# Designing a nanobody against an AtuA-like protein

The target is an AtuA-like ferredoxin-fold domain-containing protein from Brevibacterium.

Target sequence: MTTKSEQAVTVDDLATVRTGDKGDTLILGVVARDGVDFSGLSRAITEEAVADHFGLPVSRVKRSLLSGLNAMSFELKGMLGSGVTGVSHLDGHGKTLSYHLLTMQVTH

Starting nanobody, numbered sequentially along the chain: QLQLVESGGGLVQAGGSLRLSCTASGSYYMIGWFRQGPGKEREFVAVIFASDGSTYYVDSVKGRFTISRDNAKNTLYLQMNSLKSEDTAVYYCAADTGDLFLFDYWGKGTRVTVSS

Predicted starting complex, target first:
Amino acid sequence: MTTKSEQAVTVDDLATVRTGDKGDTLILGVVARDGVDFSGLSRAITEEAVADHFGLPVSRVKRSLLSGLNAMSFELKGMLGSGVTGVSHLDGHGKTLSYHLLTMQVTH
Amino acid sequence: QLQLVESGGGLVQAGGSLRLSCTASGSYYMIGWFRQGPGKEREFVAVIFASDGSTYYVDSVKGRFTISRDNAKNTLYLQMNSLKSEDTAVYYCAADTGDLFLFDYWGKGTRVTVSS
Repeated sequence: MTTKSEQAVTVDDLATVRTGDKGDTLILGVVARDGVDFSGLSRAITEEAVADHFGLPVSRVKRSLLSGLNAMSFELKGMLGSGVTGVSHLDGHGKTLSYHLLTMQVTH
Repeated sequence: QLQLVESGGGLVQAGGSLRLSCTASGSYYMIGWFRQGPGKEREFVAVIFASDGSTYYVDSVKGRFTISRDNAKNTLYLQMNSLKSEDTAVYYCAADTGDLFLFDYWGKGTRVTVSS
């Protein structure tokens, strides 16, 4: 950001997010909004950034890039298991977890 | 359980053409092609959406590759023209049956070798 003060944008400003699950793995599908530079978005929404935002080790986060679709997906292993989310108030509802990703602050 | 069966791989000289086929046993949100070259990670090549037939390609194949399908046969095609040595790879048919941009179903792959 080159503004006069720190101005964070969120994932919601730049992309849409869908959620799914496979066992204890949360799946997030992320599609850049029209006009958003996907190369910049993919440099901002990294495995490390997502891991930090959700409080997971990066080893539990896997990203798949679909650059021709301006899209990427994340697998967050163990995010939906009772052990990983046993201290978290946001398990069991994929919509709630997609909202958490949408609020992640990024620099674009 | 969606099954995907590829065919059509082979050896072809640079500048040549090849057509890959993939027969699907069921429905999908989108279906397409990925490839993995020697010592490289698997990369997206092309996709077609079931709902409206729209297509998308990685930039390196635009103008050379055409994805299409025959809905009556539930068969996906990749027409590959003006082949280059860097197109050498195992080509995988893959499908996403949810709208999460995670391809859950994969064929076994078909090998394409482009020689100079």

Every structure here is predicted, and every outcome comes from comparing modelled interfaces rather than from measurement.

## The binder's 98–103 loop and the target's leucine patch

Step 1. The binder's Asp99 forms a salt bridge with target Arg18, Leu100 touches target Arg18, Thr19 and Ile27, and Phe101 lies against target Val31, Leu66, Leu69 and Ala71. What do D99S, L100M and F101V do?

Prediction: The variant ranks worse than the start, with no reliable pose. Losing both a charge pair and a large ring probably leaves the loop poorly anchored.

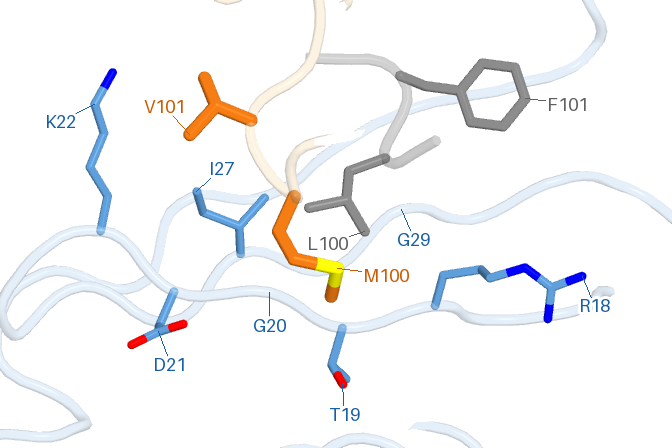
L100M and F101V, overlaid on the earlier pose near target Arg18, Thr19 and Ile27, with old side chains gray, new ones orange and target residues blue. In every panel, a dashed line is a polar contact in that particular model; the discussion ignores those that don't recur across predictions.

Step 2. Binder Phe49 touches target Leu69, while its neighbours Ala50 and Ser51 have no steady partner. How do F49Y, A50S and S51K fare?

Prediction: They score level with the start, which stays the running best. None of the new residues holds a contact, suggesting that Phe49's packing is dispensable.

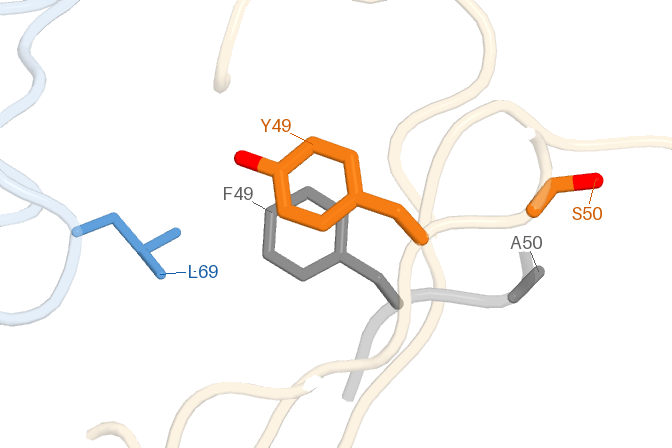
F49Y and A50S beside target Leu69.

Step 3. V47L, D99S and F103S change residues that meet target Leu69, Arg18 and Leu66, respectively. What follows?

Prediction: The set is expected to hurt, and the binder's placement becomes uncertain. Serine probably replaces neither the salt bridge nor the ring's cover over Leu66.

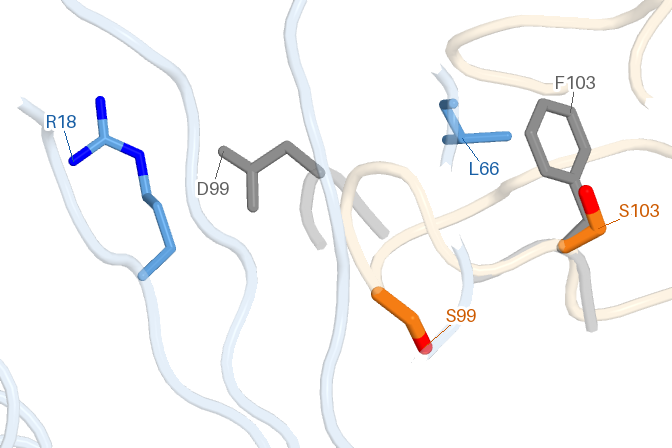
D99S and F103S, overlaid on the earlier pose near target Arg18 and Leu66.

Step 4. Binder Met30 and Val47 both touch target Leu69, while Asp99 and Leu100 both meet target Arg18. What about M30W, V47T, D99Y and L100N?

Prediction: This design scores below the start and lacks a dependable pose. Polar side chains at 47 and 100 may weaken packing, though no mutation is isolated.

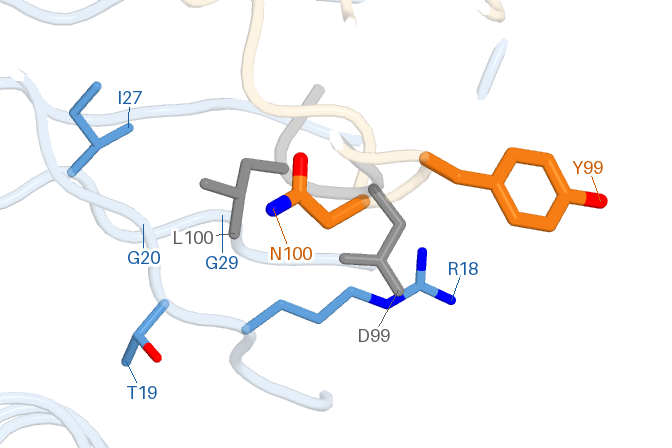
L100N and D99Y near target Arg18, Thr19 and Ile27.

Step 5. How do S51K, D99N and L100F fare, replacing a serine without contacts, the salt-bridging aspartate and the leucine beside target Thr19?

Prediction: The ranking is about unchanged, and the mutations are not kept. Asn99 hydrogen-bonds to target Arg18, and Phe100 adds target Gly20 to leucine's contacts. The salt bridge seems replaceable in this setting.

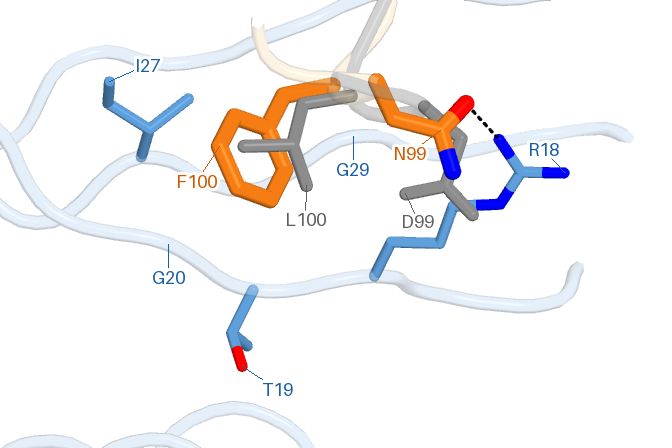
L100F and D99N near target Arg18, Gly20 and Ile27.

Step 6. V47Y and F101Y alter residues touching target Leu69, while D99T and L100T alter those touching target Arg18. What happens?

Prediction: Together they rank worse, leaving no trustworthy pose to inspect. Crowding at 47 or reduced nonpolar surface at 100 could be responsible.

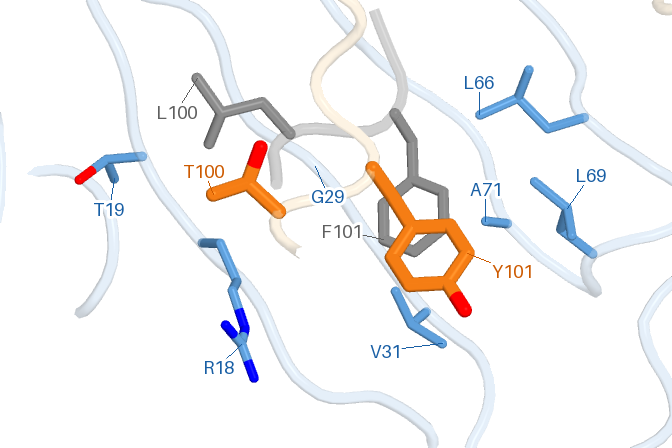
F101Y and L100T near target Arg18, Val31 and Leu66.

Step 7. Binder Tyr28 and Asp52 lack stable contacts, Phe49 meets target Leu69, and Asp99 pairs with target Arg18. What do Y28F, F49R, D52N and D99Q do?

Prediction: They are expected to hurt, and the model cannot place the binder confidently. One possible cost is a charged arginine beside nonpolar Leu69.

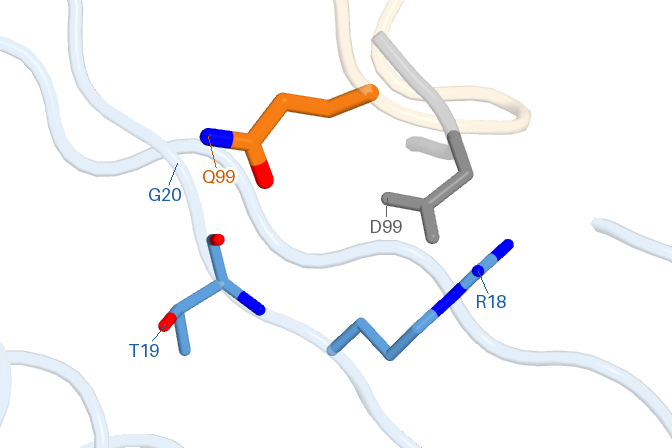
D99Q near target Arg18, Thr19 and Gly20.

Step 8. Binder Gly98 has no steady partner, Asp99 pairs with target Arg18, and Phe101 covers the target's leucine patch, with a backbone hydrogen bond to target Ser73. How do G98R, D99G and F101Y fare?

Prediction: The variant scores far above the start and becomes the running best. Arg98 hydrogen-bonds to the backbone of target Asp21, and Gly99 makes a backbone hydrogen bond to Arg18. Tyr101 keeps phenylalanine's contacts, while binder Leu102 now also reaches Ser73. Glycine's flexibility may let the loop settle as arginine adds an anchor, but the credit belongs to the set.

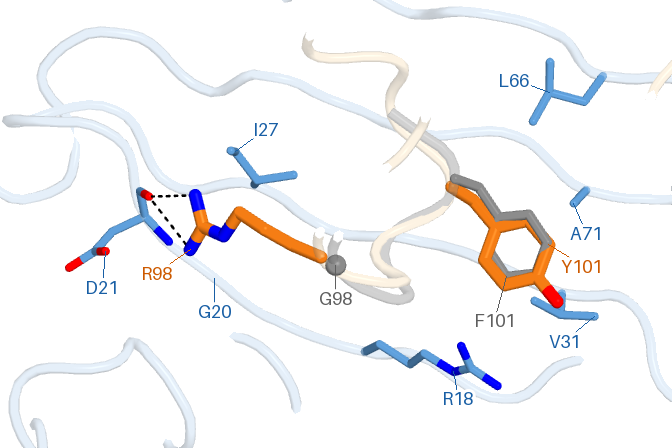
F101Y and G98R near target Asp21, Val31 and Leu66.

## The target's strands around Arg18 and Ile27

Step 9. In the running best, Tyr29 hydrogen-bonds to target Arg18, Val47 touches target Leu69, and Leu102 rests on target Ile27, Ser73 and Glu75. What comes of Y29R, V47W and L102Y?

Prediction: The design ranks worse. Trp47 adds packing against target Leu66 and Tyr102 a hydrogen bond to target Lys22, but Arg29 puts positive charge beside Arg18. That repulsion may outweigh the gains.

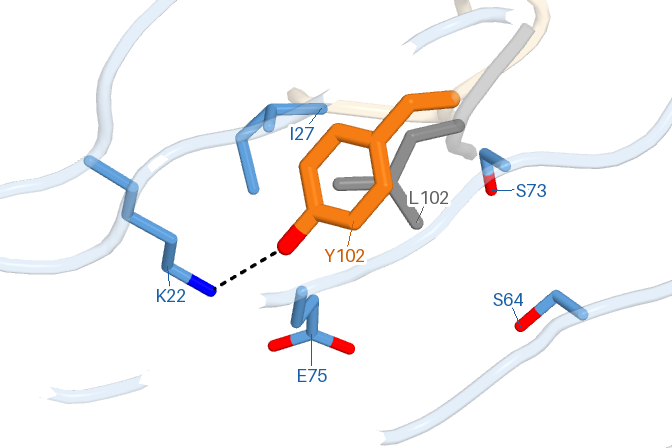
L102Y near target Lys22, Ile27 and Glu75.

Step 10. Binder Tyr56 and Tyr101 touch target Leu69, while Gly99 and Leu100 meet target Arg18. What do Y56V, G99D, L100K and Y101F do?

Prediction: They score below the running best. The pose shifts, bringing the binder's framework against target Lys62 and Ser64. Val56 still touches Leu69, but Asp99 finds no partner, Lys100 keeps only Arg18, and Phe101 loses target Leu66 and Ser73. The loop's looser fit is a likely cause.

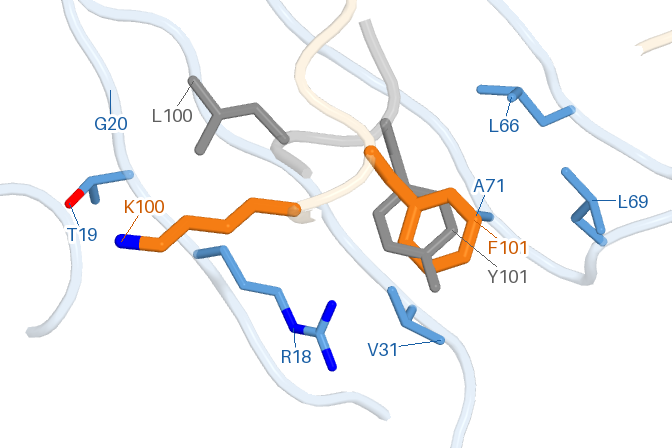
Y101F and L100K near target Arg18, Val31 and Leu69.

Step 11. Binder Gly99 bonds to target Arg18, and Leu100 and Leu102 share target Ile27. How do G99D, L100Q and L102K fare?

Prediction: These mutations are expected to hurt greatly. Asp99 and Lys102 form salt bridges with target Arg18 and Glu75, but Gln100 touches only target Gly20, and binder Tyr29 and Tyr101 lose their hydrogen bonds. Charge pairs apparently cannot repay the lost packing and bonding.

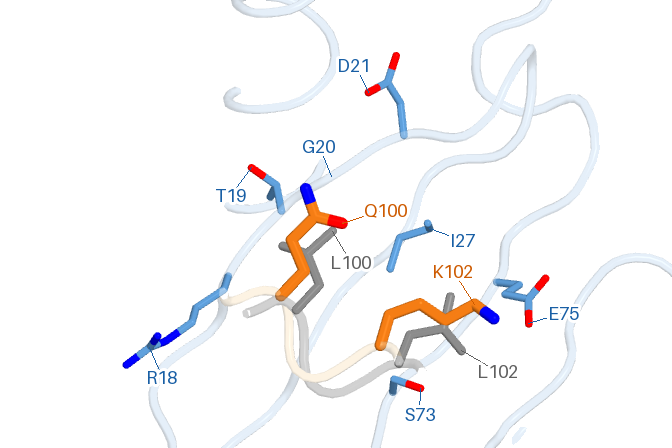
L100Q and L102K near target Gly20, Ile27 and Glu75.

Step 12. Binder Val47, Tyr56 and Tyr101 surround target Leu69, and Leu100 spans target Arg18 to Gly20 and Ile27. What about V47T, Y56M, L100V and Y101I?

Prediction: The result ranks far worse, without a credible pose. Two aromatic rings disappear, so shape and reach may matter beyond hydrophobicity alone.

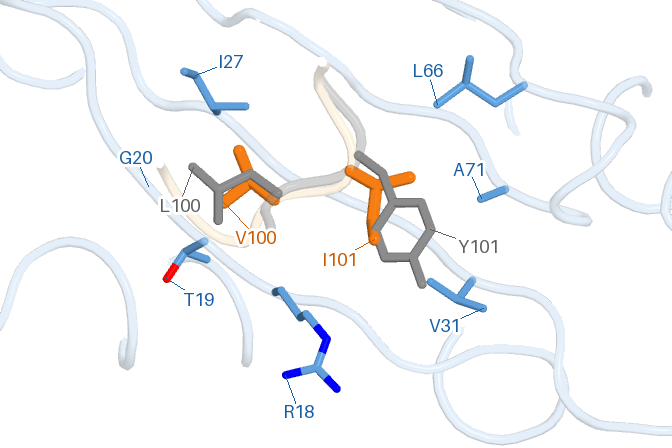
Y101I and L100V near target Arg18, Val31 and Leu66.

Step 13. Binder Met30 touches target Leu69, Ala50 has no stable contact, and Leu100 and Leu102 flank target Ile27. What do M30L, A50S, L100G and L102V do?

Prediction: The combination ranks better and becomes the running best. In a shifted pose, Gly100 only grazes the target, while Val102 takes over target Arg18 and Thr19 and keeps Ile27. Leu30 and Ser50 have no steady partners, and binder Tyr29, Val47 and Phe49 lose theirs. Binder Phe34 gains target Ser64, Gln36 hydrogen-bonds to target Lys62, and Glu41 approaches the like-charged target Glu47. These framework contacts also appear in step 10, so the smaller loop residues may be what makes the shift favorable.

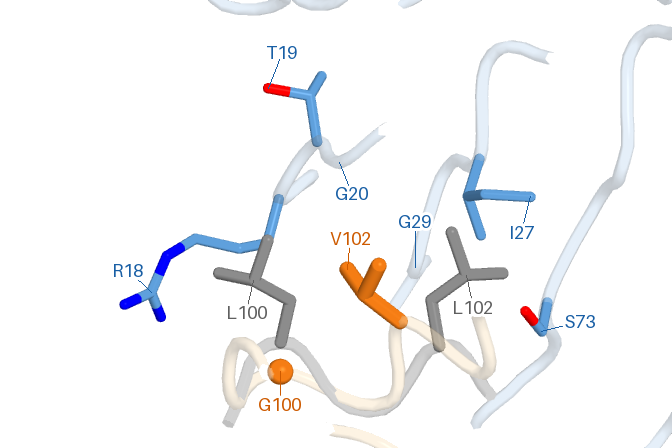
L102V and L100G near target Arg18, Thr19 and Ile27, with the old binder overlaid on the new pose.

## Loop contacts with target Asp21, Val31 and Ser73

Step 14. Binder Gly99 now brushes target Arg18, Tyr101 and Phe103 press against target Leu66, and Asp104 skims target Asp21, Lys22 and Ile27. What follows from G99D, Y101F, F103R and D104P?

Prediction: The variant scores far below the running best and cannot be placed reliably. Arginine may suit Leu66 poorly, and proline may distort the loop.

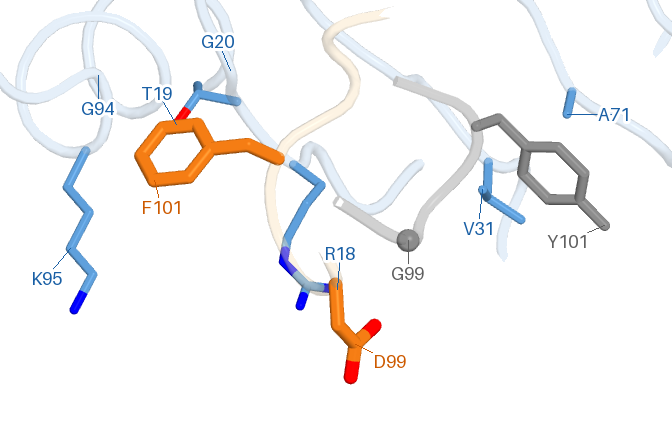
Y101F and G99D, overlaid on the earlier pose near target Arg18, Val31 and Ala71.

Step 15. Binder Arg98 has a salt bridge with target Asp21 and a backbone hydrogen bond to target Arg18. Tyr101 covers the leucine patch, and Val102 sits by target Thr19. How do R98G, Y101F and V102L fare?

Prediction: They rank far worse, with the pose left uncertain. Removing the charged anchor at 98 plausibly contributes.

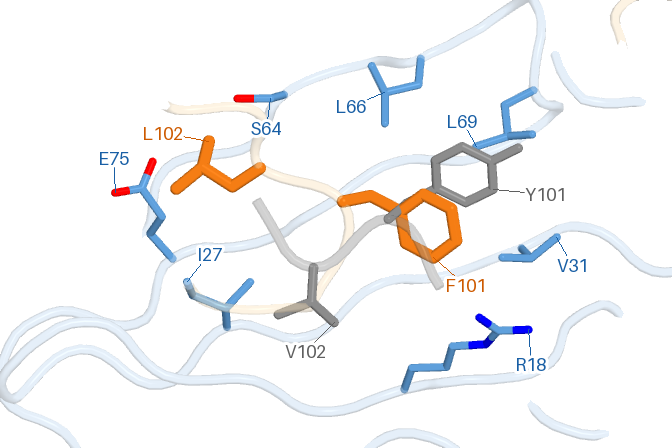
Y101F and V102L near target Arg18, Ile27 and Leu66.

Step 16. Binder Asp52 has no partner, Gly100 lightly meets target Arg18, Tyr101 bonds to target Ser73, and Val102 touches target Ile27. What do D52N, G100F, Y101F and V102L do?

Prediction: The set is expected to hurt badly. Asn52 stays unengaged and Phe100 leans on Arg18. Phe101 keeps its packing but loses the backbone bond to Ser73, and Leu102 trades Ile27 for target Leu28. Binder Glu41 and Trp106 also lose packing, suggesting that the bulkier loop unseats the binder.

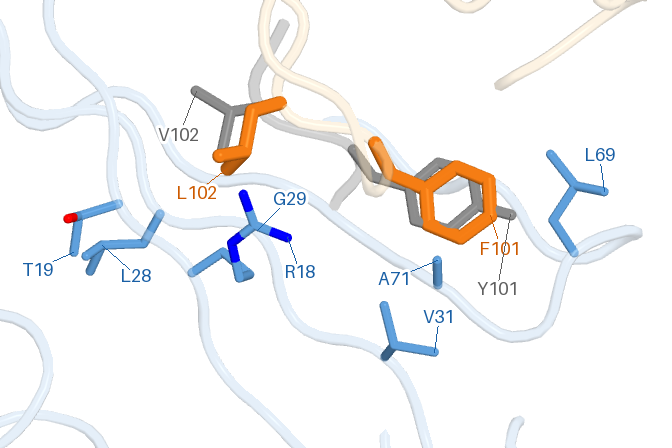
Y101F and V102L near target Thr19, Leu28 and Val31.

Step 17. R98G, G99D, G100L and V102L replace the partner of target Asp21, both glycines grazing target Arg18, and the valine on target Ile27. What happens?

Prediction: This design scores far below the running best. Gly98 and Asp99 hold no contacts, Leu100 scarcely reaches Arg18, and Leu102 adds target Leu28. Although unchanged, Tyr101 loses its bond to target Ser73, so that bond probably depends on the whole loop's shape.

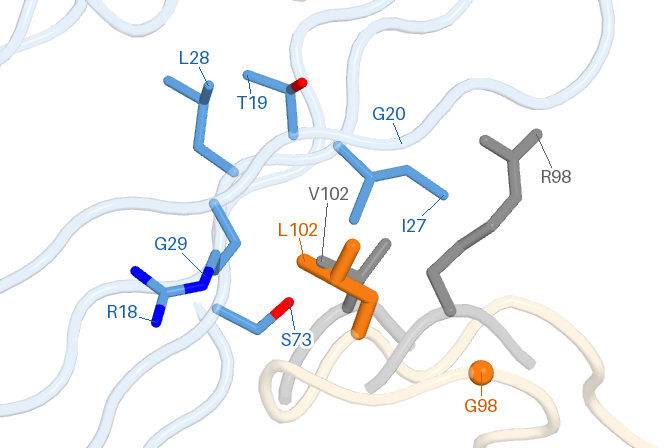
V102L and R98G near target Arg18, Ile27 and Leu28.

Step 18. Binder Arg98 pairs with target Asp21, Gly99 skims target Arg18, and Tyr101 lies across the leucine patch. What about R98G, G99N and Y101F?

Prediction: The variant ranks far worse and has no convincing pose. Gly100 and Val102 remain, so they apparently cannot sustain the fit without their neighbours.

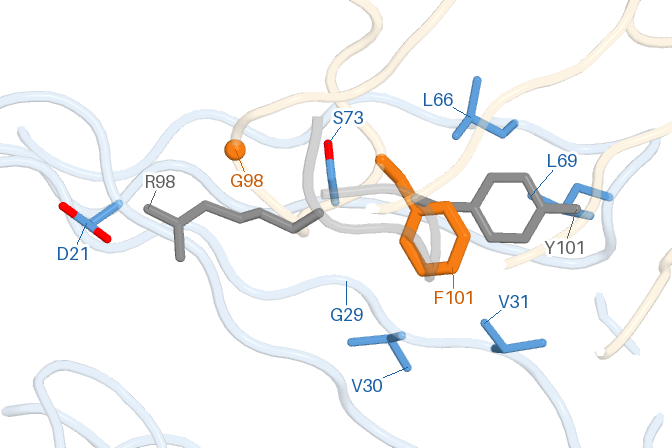
Y101F and R98G near target Asp21, Val31 and Ser73.

## The whole interface

The overall best is the design from step 13, which ranks far better than the start and has a confidently predicted interface. It carries M30L, A50S, G98R, D99G, L100G, F101Y and L102V.

Final sequence: QLQLVESGGGLVQAGGSLRLSCTASGSYYLIGWFRQGPGKEREFVAVIFSSDGSTYYVDSVKGRFTISRDNAKNTLYLQMNSLKSEDTAVYYCAADTRGGYVFDYWGKGTRVTVSS

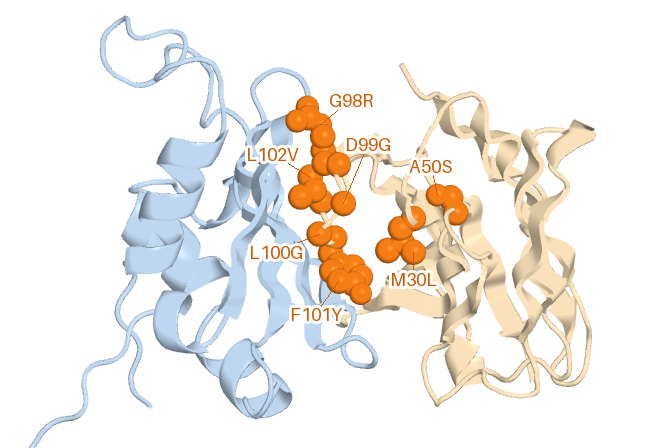
The final complex, with the target pale blue, the binder pale orange and side chains that differ from the start as orange spheres.

Because every step combines mutations, preferences at single positions are inferences. The predictions favor a binder loop with arginine at 98 to pair with target Asp21, glycines at 99 and 100, and a compact nonpolar valine at 102 against target Arg18, Thr19 and Ile27. At 101 they favor an aromatic ring, preferably tyrosine, covering target Val31, Leu66, Leu69 and Ala71 while keeping the backbone bond to target Ser73.

Other binder aromatics surround this core: Phe34, Phe44 and Phe103 on target Leu66, Tyr56 on target Leu69, Tyr105 on target Lys22, and Trp106 on target Ser64. The framework adds polar contacts that no step mutates. Gln36 bonds to target Lys62, Glu41 and Arg42 form salt bridges with target Arg63 and Glu75, and the backbones of Arg42 and Phe44 pair with that of target Leu65.

The predictions disfavor combinations that remove Arg98, restore Asp99, put polar side chains at 100, strip the ring from 101 or 103, enlarge Val102, or place positive charge beside target Arg18. An added salt bridge or hydrogen bond is not expected to help if it costs the loop its fit.